Designing a nanobody against a polymer-forming cytoskeletal protein

The target was a polymer-forming cytoskeletal protein from a Dehalococcoidales bacterium.

Target sequence: MVQKEGLNLNLVVDENYPGLLKKGAEYRLDDDLKSDFNIEIKLDKRLVVWGYIDAKRNIKSNQSLKAEGQIKAGYSIDIADGDIESYETINAGMDIIASGSVKASYCIEASGSIKAGKMIKSGWDLKSGIDIESGLSIESGEGIKAGGSIKATHDIRSDKRIEAGGDIESGWGIRAVLYISCDGTLSAPYGVFAGVCTWKEIPTDDNIVETRDRKVICRKLICGEVLYGILEEKES

Starting nanobody, numbered sequentially along the chain: QVQLQESGGGLVQPGGSLRLSCAASGDTFGIYAMGWYRQSPGKQRELVATIFYDGVTFHVYSVKGRFTISRENAKNAWYLQMNSLKPEDTGVYYCHALIGYKRESWGQGTQVTVSS

A model of the two together, with the target as the first chain:
């Protein structure tokens, strides 16, 4: 019993995909993309989906990918040459990897690592089970949390807290409204700021009241200075 | 190579207002953060407010809602508007420019005294 489609049930989006519209510098789809397997996008330009993208396994695209809804993969999301963006959430059961930026209006979450060649930006929480790494800056409108390390060549900034199970390394500065905590080393040549308000309005969040001690907790600060906050170095 | 000049300090009564100004000259390209620090008698110098290169502002909790940092990029200047002043705000206020790793400049300091 050999089924011609049983060995490859992936959803493949190429230039011949039904309902795909060519809009100058990008392709557009006025529908959702959903697969019980992988979704493989093989286009020569950016794809904009006016819906959600949901694969039970991997999402792989050779070019930039944007959705108005969530982008969810049961395993990994891999953008070979470009950005990934959602007006909602980006979620992966394993890794999120893009050569460009990773951006979401709400949460970005991976059980594995989140790696971007450029910026990582979330409107809400940014979470990984392992590492978060950016070739530029990492920004979150709420918390940043990694089971492993957080690394950026520019700023790391959270409008609430920054937490890592490993190191936190910025090529510039590290700024959090509430606190910064890691189990490893901390590095920020341009300085560490805990308790820095990034909003125009004064926040009334209970977390701000709870964490007014403005702590910066790490094993050792190896580069830079805490310019605002209370440094608490753990014993080695 | 960045020179900072402050103005606007003085003596005021509790509840009064002052506006501090800082003008930067020299090689002002690439300033990461522009700020105000203060040093009260017998205490260490502490941050009061900062405005970063990306326009994000920060005010320490004790002055939030009363003090406002701002900047004029065209003039290479930043300001601290201080309202509802309290005796605890008394001290020498310094403007500060953080240009990069181990590169910073300080103003000369200006006295702010809040007393009846």
């Amino acid at each position: 019993m050999v089924q011609k489609e049983g060995l490859n049930l992936n959803l493949v989006v190429d230039e011949n995909y039904p309902g795909l519209l060519k809009k100058g510098a990008e392709y557009r789809l006025d529908d959702d993309l959903k697969s019980d397997f992988n979704i493989e996008i093989k286009l020569d330009k950016r794809l904009v989906v006016w819906g959600y993208i949901d694969a039970k396994r991997n999402i792989k695209s050779n070019q930039s990918l944007k959705a108005e809804g969530q982008i969810k993969a049961g395993y990994s999301i891999d953008i070979a040459d470009g950005d990934i963006e959602s007006y909602e959430t980006i979620n992966a059961g394993m890794d999120i990897i893009a050569s460009g930026s990773v951006k979401a209006s709400y949460c970005i979450e991976a059980s594995g690592s989140i790696k971007a060649g450029k910026m990582i930006k979330s409107g809400w929480d940014l979470k990984s089970g392992i590492d978060i790494e950016s070739g530029l800056s990492i920004e979150s409108g709420e918390g940043i949390k990694a089971g492993g390390s957080i690394k950026a060549t520019h700023d790391i900034r959270s409008d609430k807290r920054i937490e890592a199970g490993g190191d936190i390394e910025s090529g510039w500065g590290i700024r959090a409204v509430l606190y910064i905590s890691c189990d490893g080393t901390l590095s920020a040549p341009y300085g560490v700021f805990a308790g820095v308000c990034t909003w125009k309005e004064i926040p009334t969040d209970d977390n701000i009241v709870e964490t007014r001690d403005r702590k910066v907790i790490c094993r050792k600060l190896i580069c830079g200075e805490v310019l605002y906050g209370i440094l608490e170095e753990k014993e080695s | 190579q960045v020179q900072l000049q402050e103005s606007g300090g003085g003596l005021v009564q509790p509840g009064g207002s002052l506006r501090l100004s800082c003008a930067a000259s020299g090689d002002t390209f690439g300033i990461y953060a522009m700020g105000w620090y203060r040093q009260s008698p017998g205490k260490q110098r502490e941050l009061v407010a900062t405005i970063f290169y990306d326009g994000v502002t920060f005010h320490v909790y004790s002055v939030k809602g009363r003090f406002t940092i701002s900047r004029e990029n065209a003039k290479n200047a930043w300001y601290l508007q201080m309202n509802s002043l309290k005796p605890e705000d008394t001290g020498v206020y310094y403007c500060h420019a953080l240009i990069g790793y181990k590169r910073e400049s300080w103003g000369q300091g200006t006295q702010v005294t809040v007393s009846s």

All structures and binding outcomes here were predicted from models of the interface, not measured.

Round 1 tried F52Q in the nanobody's CDR2 loop, where Phe52 rested against the target's Arg175 and Phe193. The calculation strongly disfavored it. No reliable binding pose emerged, probably because a flexible, polar glutamine could not replace a flat ring against an arginine and another aromatic residue.

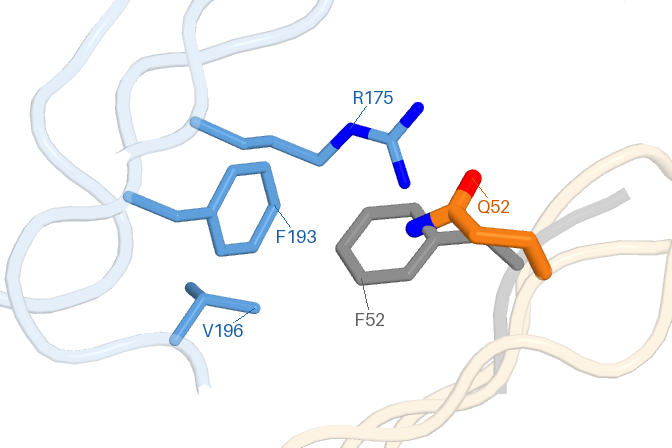
F52Q overlaid on the reference pose, with the old side chain gray, the new one orange, and target Arg175, Phe193 and Val196 blue. Dashes in these pictures mark polar contacts in a single prediction; the discussion ignores those that don't recur across predictions.

Round 2 combined Y32M/G100D. The binder's Tyr32, in CDR1, hydrogen-bonded to target Asp155 and touched Trp172 and Tyr190, while Gly100 in CDR3 grazed that same Tyr190. The pair was heavily disfavored, and the model could not place the nanobody with confidence. Losing the tyrosine or adding a charge could each have been responsible.

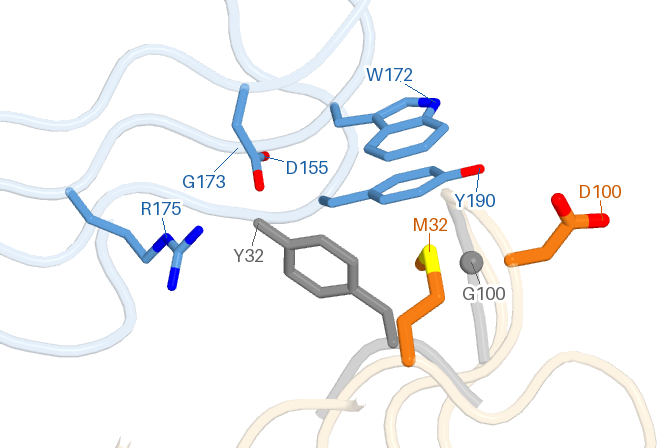
Y32M/G100D overlaid on the reference pose near target Asp155, Trp172 and Tyr190.

In round 3, D54Q/F58V changed two CDR2 residues. Asp54 formed a salt bridge with target Arg175, though near the like-charged Asp155, and Phe58 lay against target Val196 and Tyr228. This too was strongly disfavored and gave no dependable pose. Removing the salt bridge was a plausible cause, but neither substitution was tested alone.

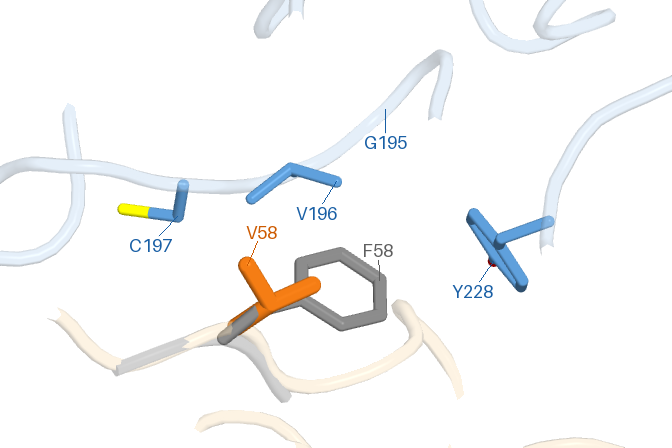
F58V overlaid on the reference pose near target Val196 and Tyr228.

Round 4 made Y101P in CDR3, where Tyr101 contacted the target's Pro189 and Cys223. The calculation favored it, and it became the reference. Pro101 sat against target Pro189 and Tyr190. Elsewhere, binder Phe58 gained contact with target Cys197, and binder Asp54 came near another negative target residue, Glu139. Proline's compact ring may have suited this patch while stiffening the loop.

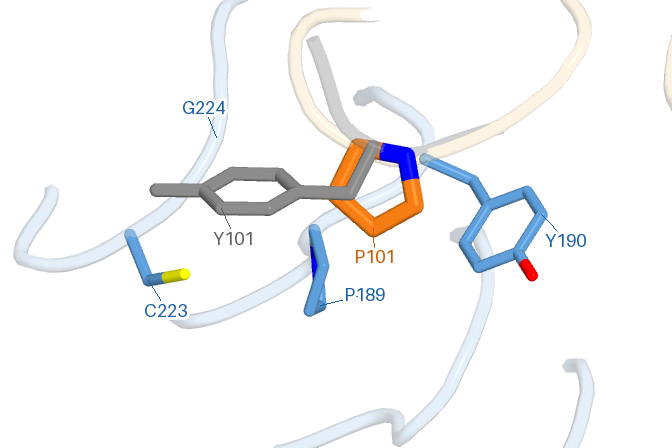
Y101P beside target Pro189, Tyr190 and Cys223.

Round 5 brought Y53F/F58A/G100A. Tyr53 in CDR2 hydrogen-bonded to target Asp155 and leaned on Trp172. Binder Phe58 covered target Gly195, Val196, Cys197 and Tyr228, and binder Gly100 brushed target Tyr190. The trio was favored and carried forward.

Phe53 kept its neighbors without the hydrogen bond, Ala58 retained only Val196, and Ala100 still just reached Tyr190. The binder's His59 gained a backbone-to-backbone hydrogen bond with target Cys197, and its Asp54 was no longer close to target Asp155. A smaller residue at 58 may have let the backbones approach, though no single substitution could be credited.

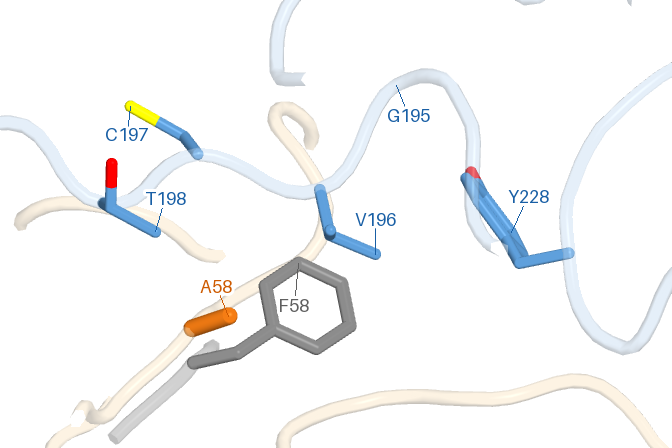
F58A beside target Val196, Cys197 and Tyr228.

Round 6 tested F52N, again replacing the ring that met target Arg175 and Phe193. It was disfavored by a wide margin. The complex had no trustworthy pose, suggesting that a short amide offered too little nonpolar surface.

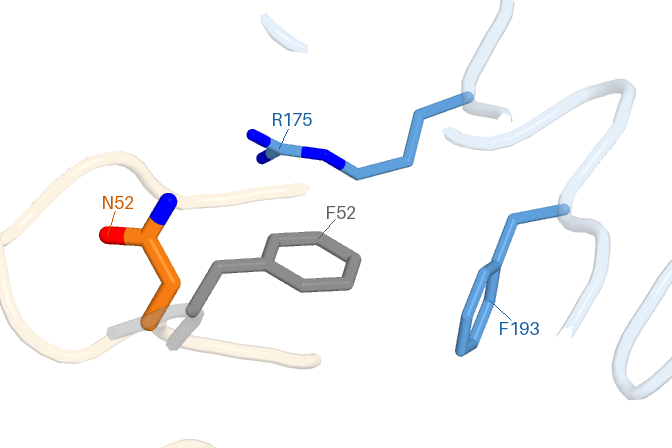
F52N overlaid on the reference pose near target Arg175 and Phe193.

In round 7, F52R exchanged the same ring for a long, positive side chain. The calculation strongly disfavored the swap and found no convincing pose. Repulsion from target Arg175 may have compounded the loss of aromatic packing.

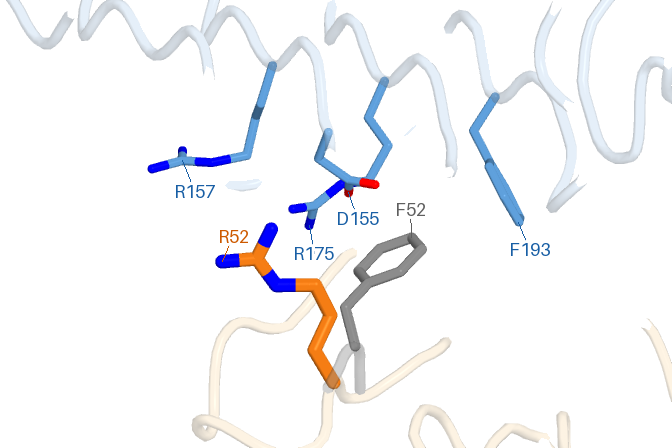
F52R overlaid on the reference pose near target Arg157, Arg175 and Phe193.

Round 8 applied F52V/D54W/A100L, altering that ring, the salt bridge to target Arg175 and the light contact with target Tyr190. The set was heavily disfavored. With no credible pose and several changes at once, the cause could not be assigned.

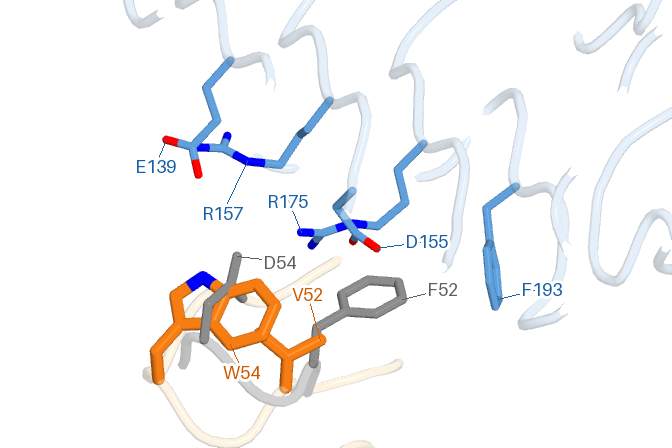
F52V/D54W overlaid on the reference pose near target Asp155, Arg175 and Phe193.

Round 9 tried P101L at the CDR3 proline that nestled against target Pro189 and Tyr190. It was strongly disfavored by the calculation. Leu101 only skimmed Tyr190, so shape or backbone constraint seemed to matter more here than hydrophobicity alone.

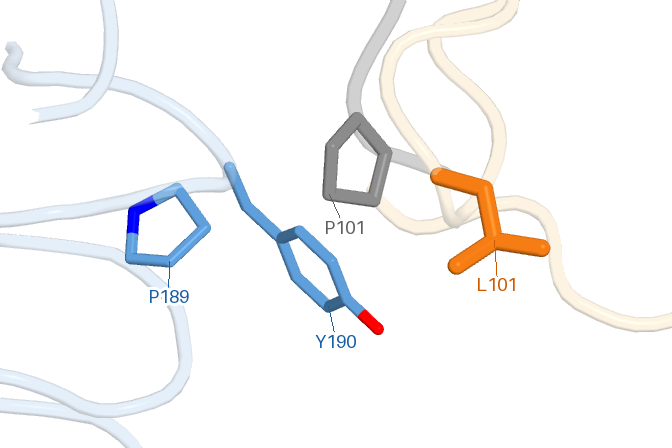
P101L beside target Pro189 and Tyr190.

Round 10 made V56L in CDR2, where Val56 touched target Thr198. The calculation disfavored it, though less severely. Leu56 met target Arg157 instead, and the binder's framework Lys64 lost its hydrogen bond to the backbone of target Trp199. The longer side chain perhaps nudged this part of the interface out of position.

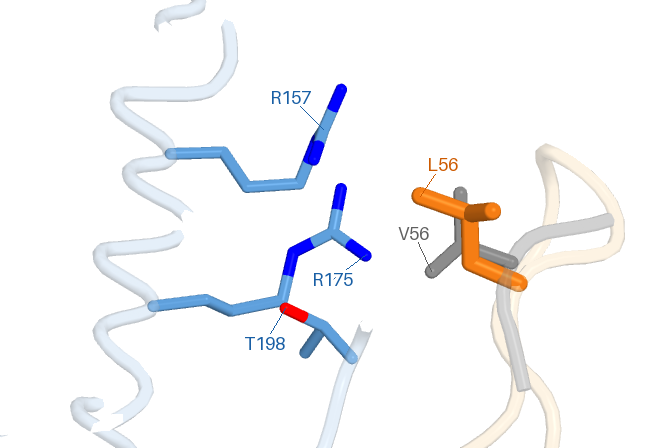
V56L beside target Arg157, Arg175 and Thr198.

Round 11 combined F52T/F53Y/P101N. On the target, Arg175 and Phe193 had contacted the first of these positions, Asp155 and Trp172 the second, and Pro189 and Tyr190 the third. The variant was strongly disfavored and could not be placed reliably. Trading the rings at 52 and 101 for small polar groups probably cost packing, although the effects could not be separated.

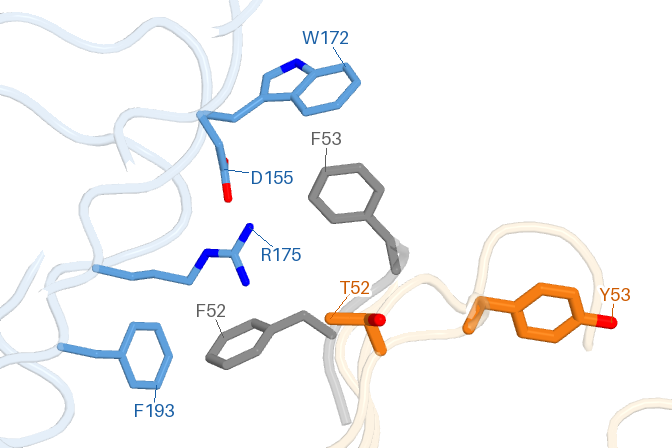
F52T/F53Y overlaid on the reference pose near target Asp155, Trp172, Arg175 and Phe193.

Round 12 paired F53Y/T57N in CDR2. Phe53 lay against target Asp155 and Trp172, and Thr57 made glancing contact with target Cys197 and Thr198. Favored by the calculation, this variant became the reference. Both new residues kept those contacts, Tyr53 did not regain its hydrogen bond, and binder Asp54 was again near the like-charged target Asp155. The contacts did not explain the gain.

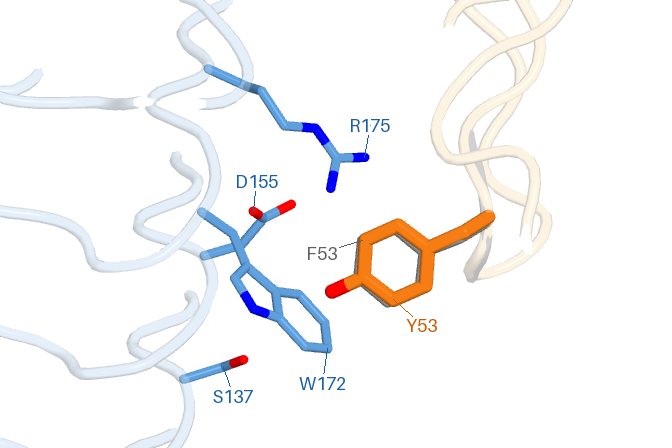
F53Y beside target Asp155 and Trp172.

Round 13 introduced F52E/A100S, replacing the ring against target Arg175 and Phe193 and the alanine at the edge of target Tyr190. The calculation heavily disfavored the pair, leaving the pose unresolved. Glutamate could in principle pair with Arg175, but any such attraction apparently fell short of offsetting what was lost.

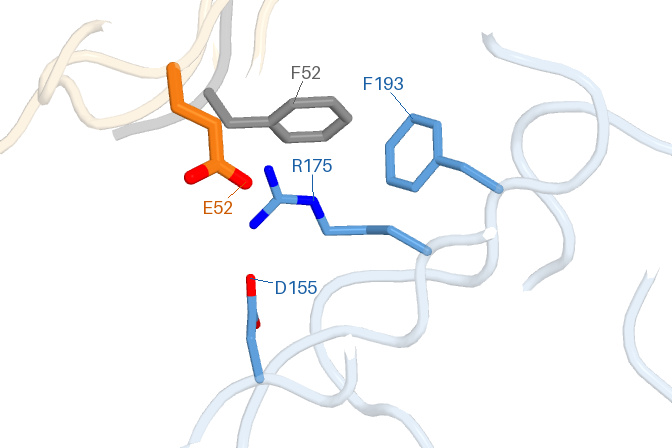
F52E overlaid on the reference pose near target Asp155, Arg175 and Phe193.

In round 14, Y32F removed the hydroxyl from binder Tyr32, which hydrogen-bonded to target Asp155 and rested on Tyr190. This was strongly disfavored. Phe32 touched target Trp172 and Tyr190 but could not make the bond, and binder Lys64 lost its link to the target's Trp199 backbone. Binder Tyr53 picked up a hydrogen bond to Asp155, which suggested that a donor elsewhere was no substitute for the one at 32.

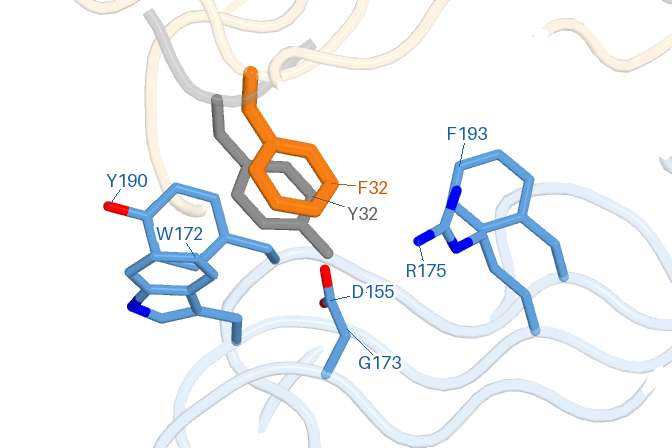
Y32F beside target Asp155, Trp172 and Tyr190.

The best design was the round 12 reference, which carried T57N/F58A/G100A/Y101P and was strongly favored over the start by the calculation, with a confidently modeled interface.

Final sequence: QVQLQESGGGLVQPGGSLRLSCAASGDTFGIYAMGWYRQSPGKQRELVATIFYDGVNAHVYSVKGRFTISRENAKNAWYLQMNSLKPEDTGVYYCHALIAPKRESWGQGTQVTVSS

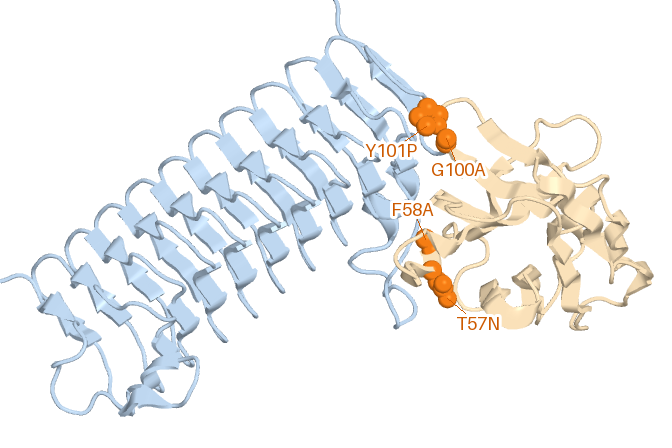
The final complex, with the target pale blue, the nanobody pale orange and the side chains that differ from the start as orange spheres.

Against this target, the predictions favored a binder with phenylalanine at 52 to meet Arg175 and Phe193, tyrosine at 32 to hydrogen-bond with Asp155, and proline at 101 to fit against Pro189 and Tyr190. They preferred valine to leucine at 56. Every favored design also kept binder Asp54, the salt-bridge partner of target Arg175, and an aromatic ring at 53. Alanine at 58, alanine at 100 and asparagine at 57 were favored only in combinations.

The changes to avoid, by these predictions, were replacing the binder's Phe52, removing its Tyr32 hydroxyl and putting leucine at 56 or 101. The hydrogen bonds from binder His59 and Lys64 to the target backbone at Cys197 and Trp199 also looked worth preserving.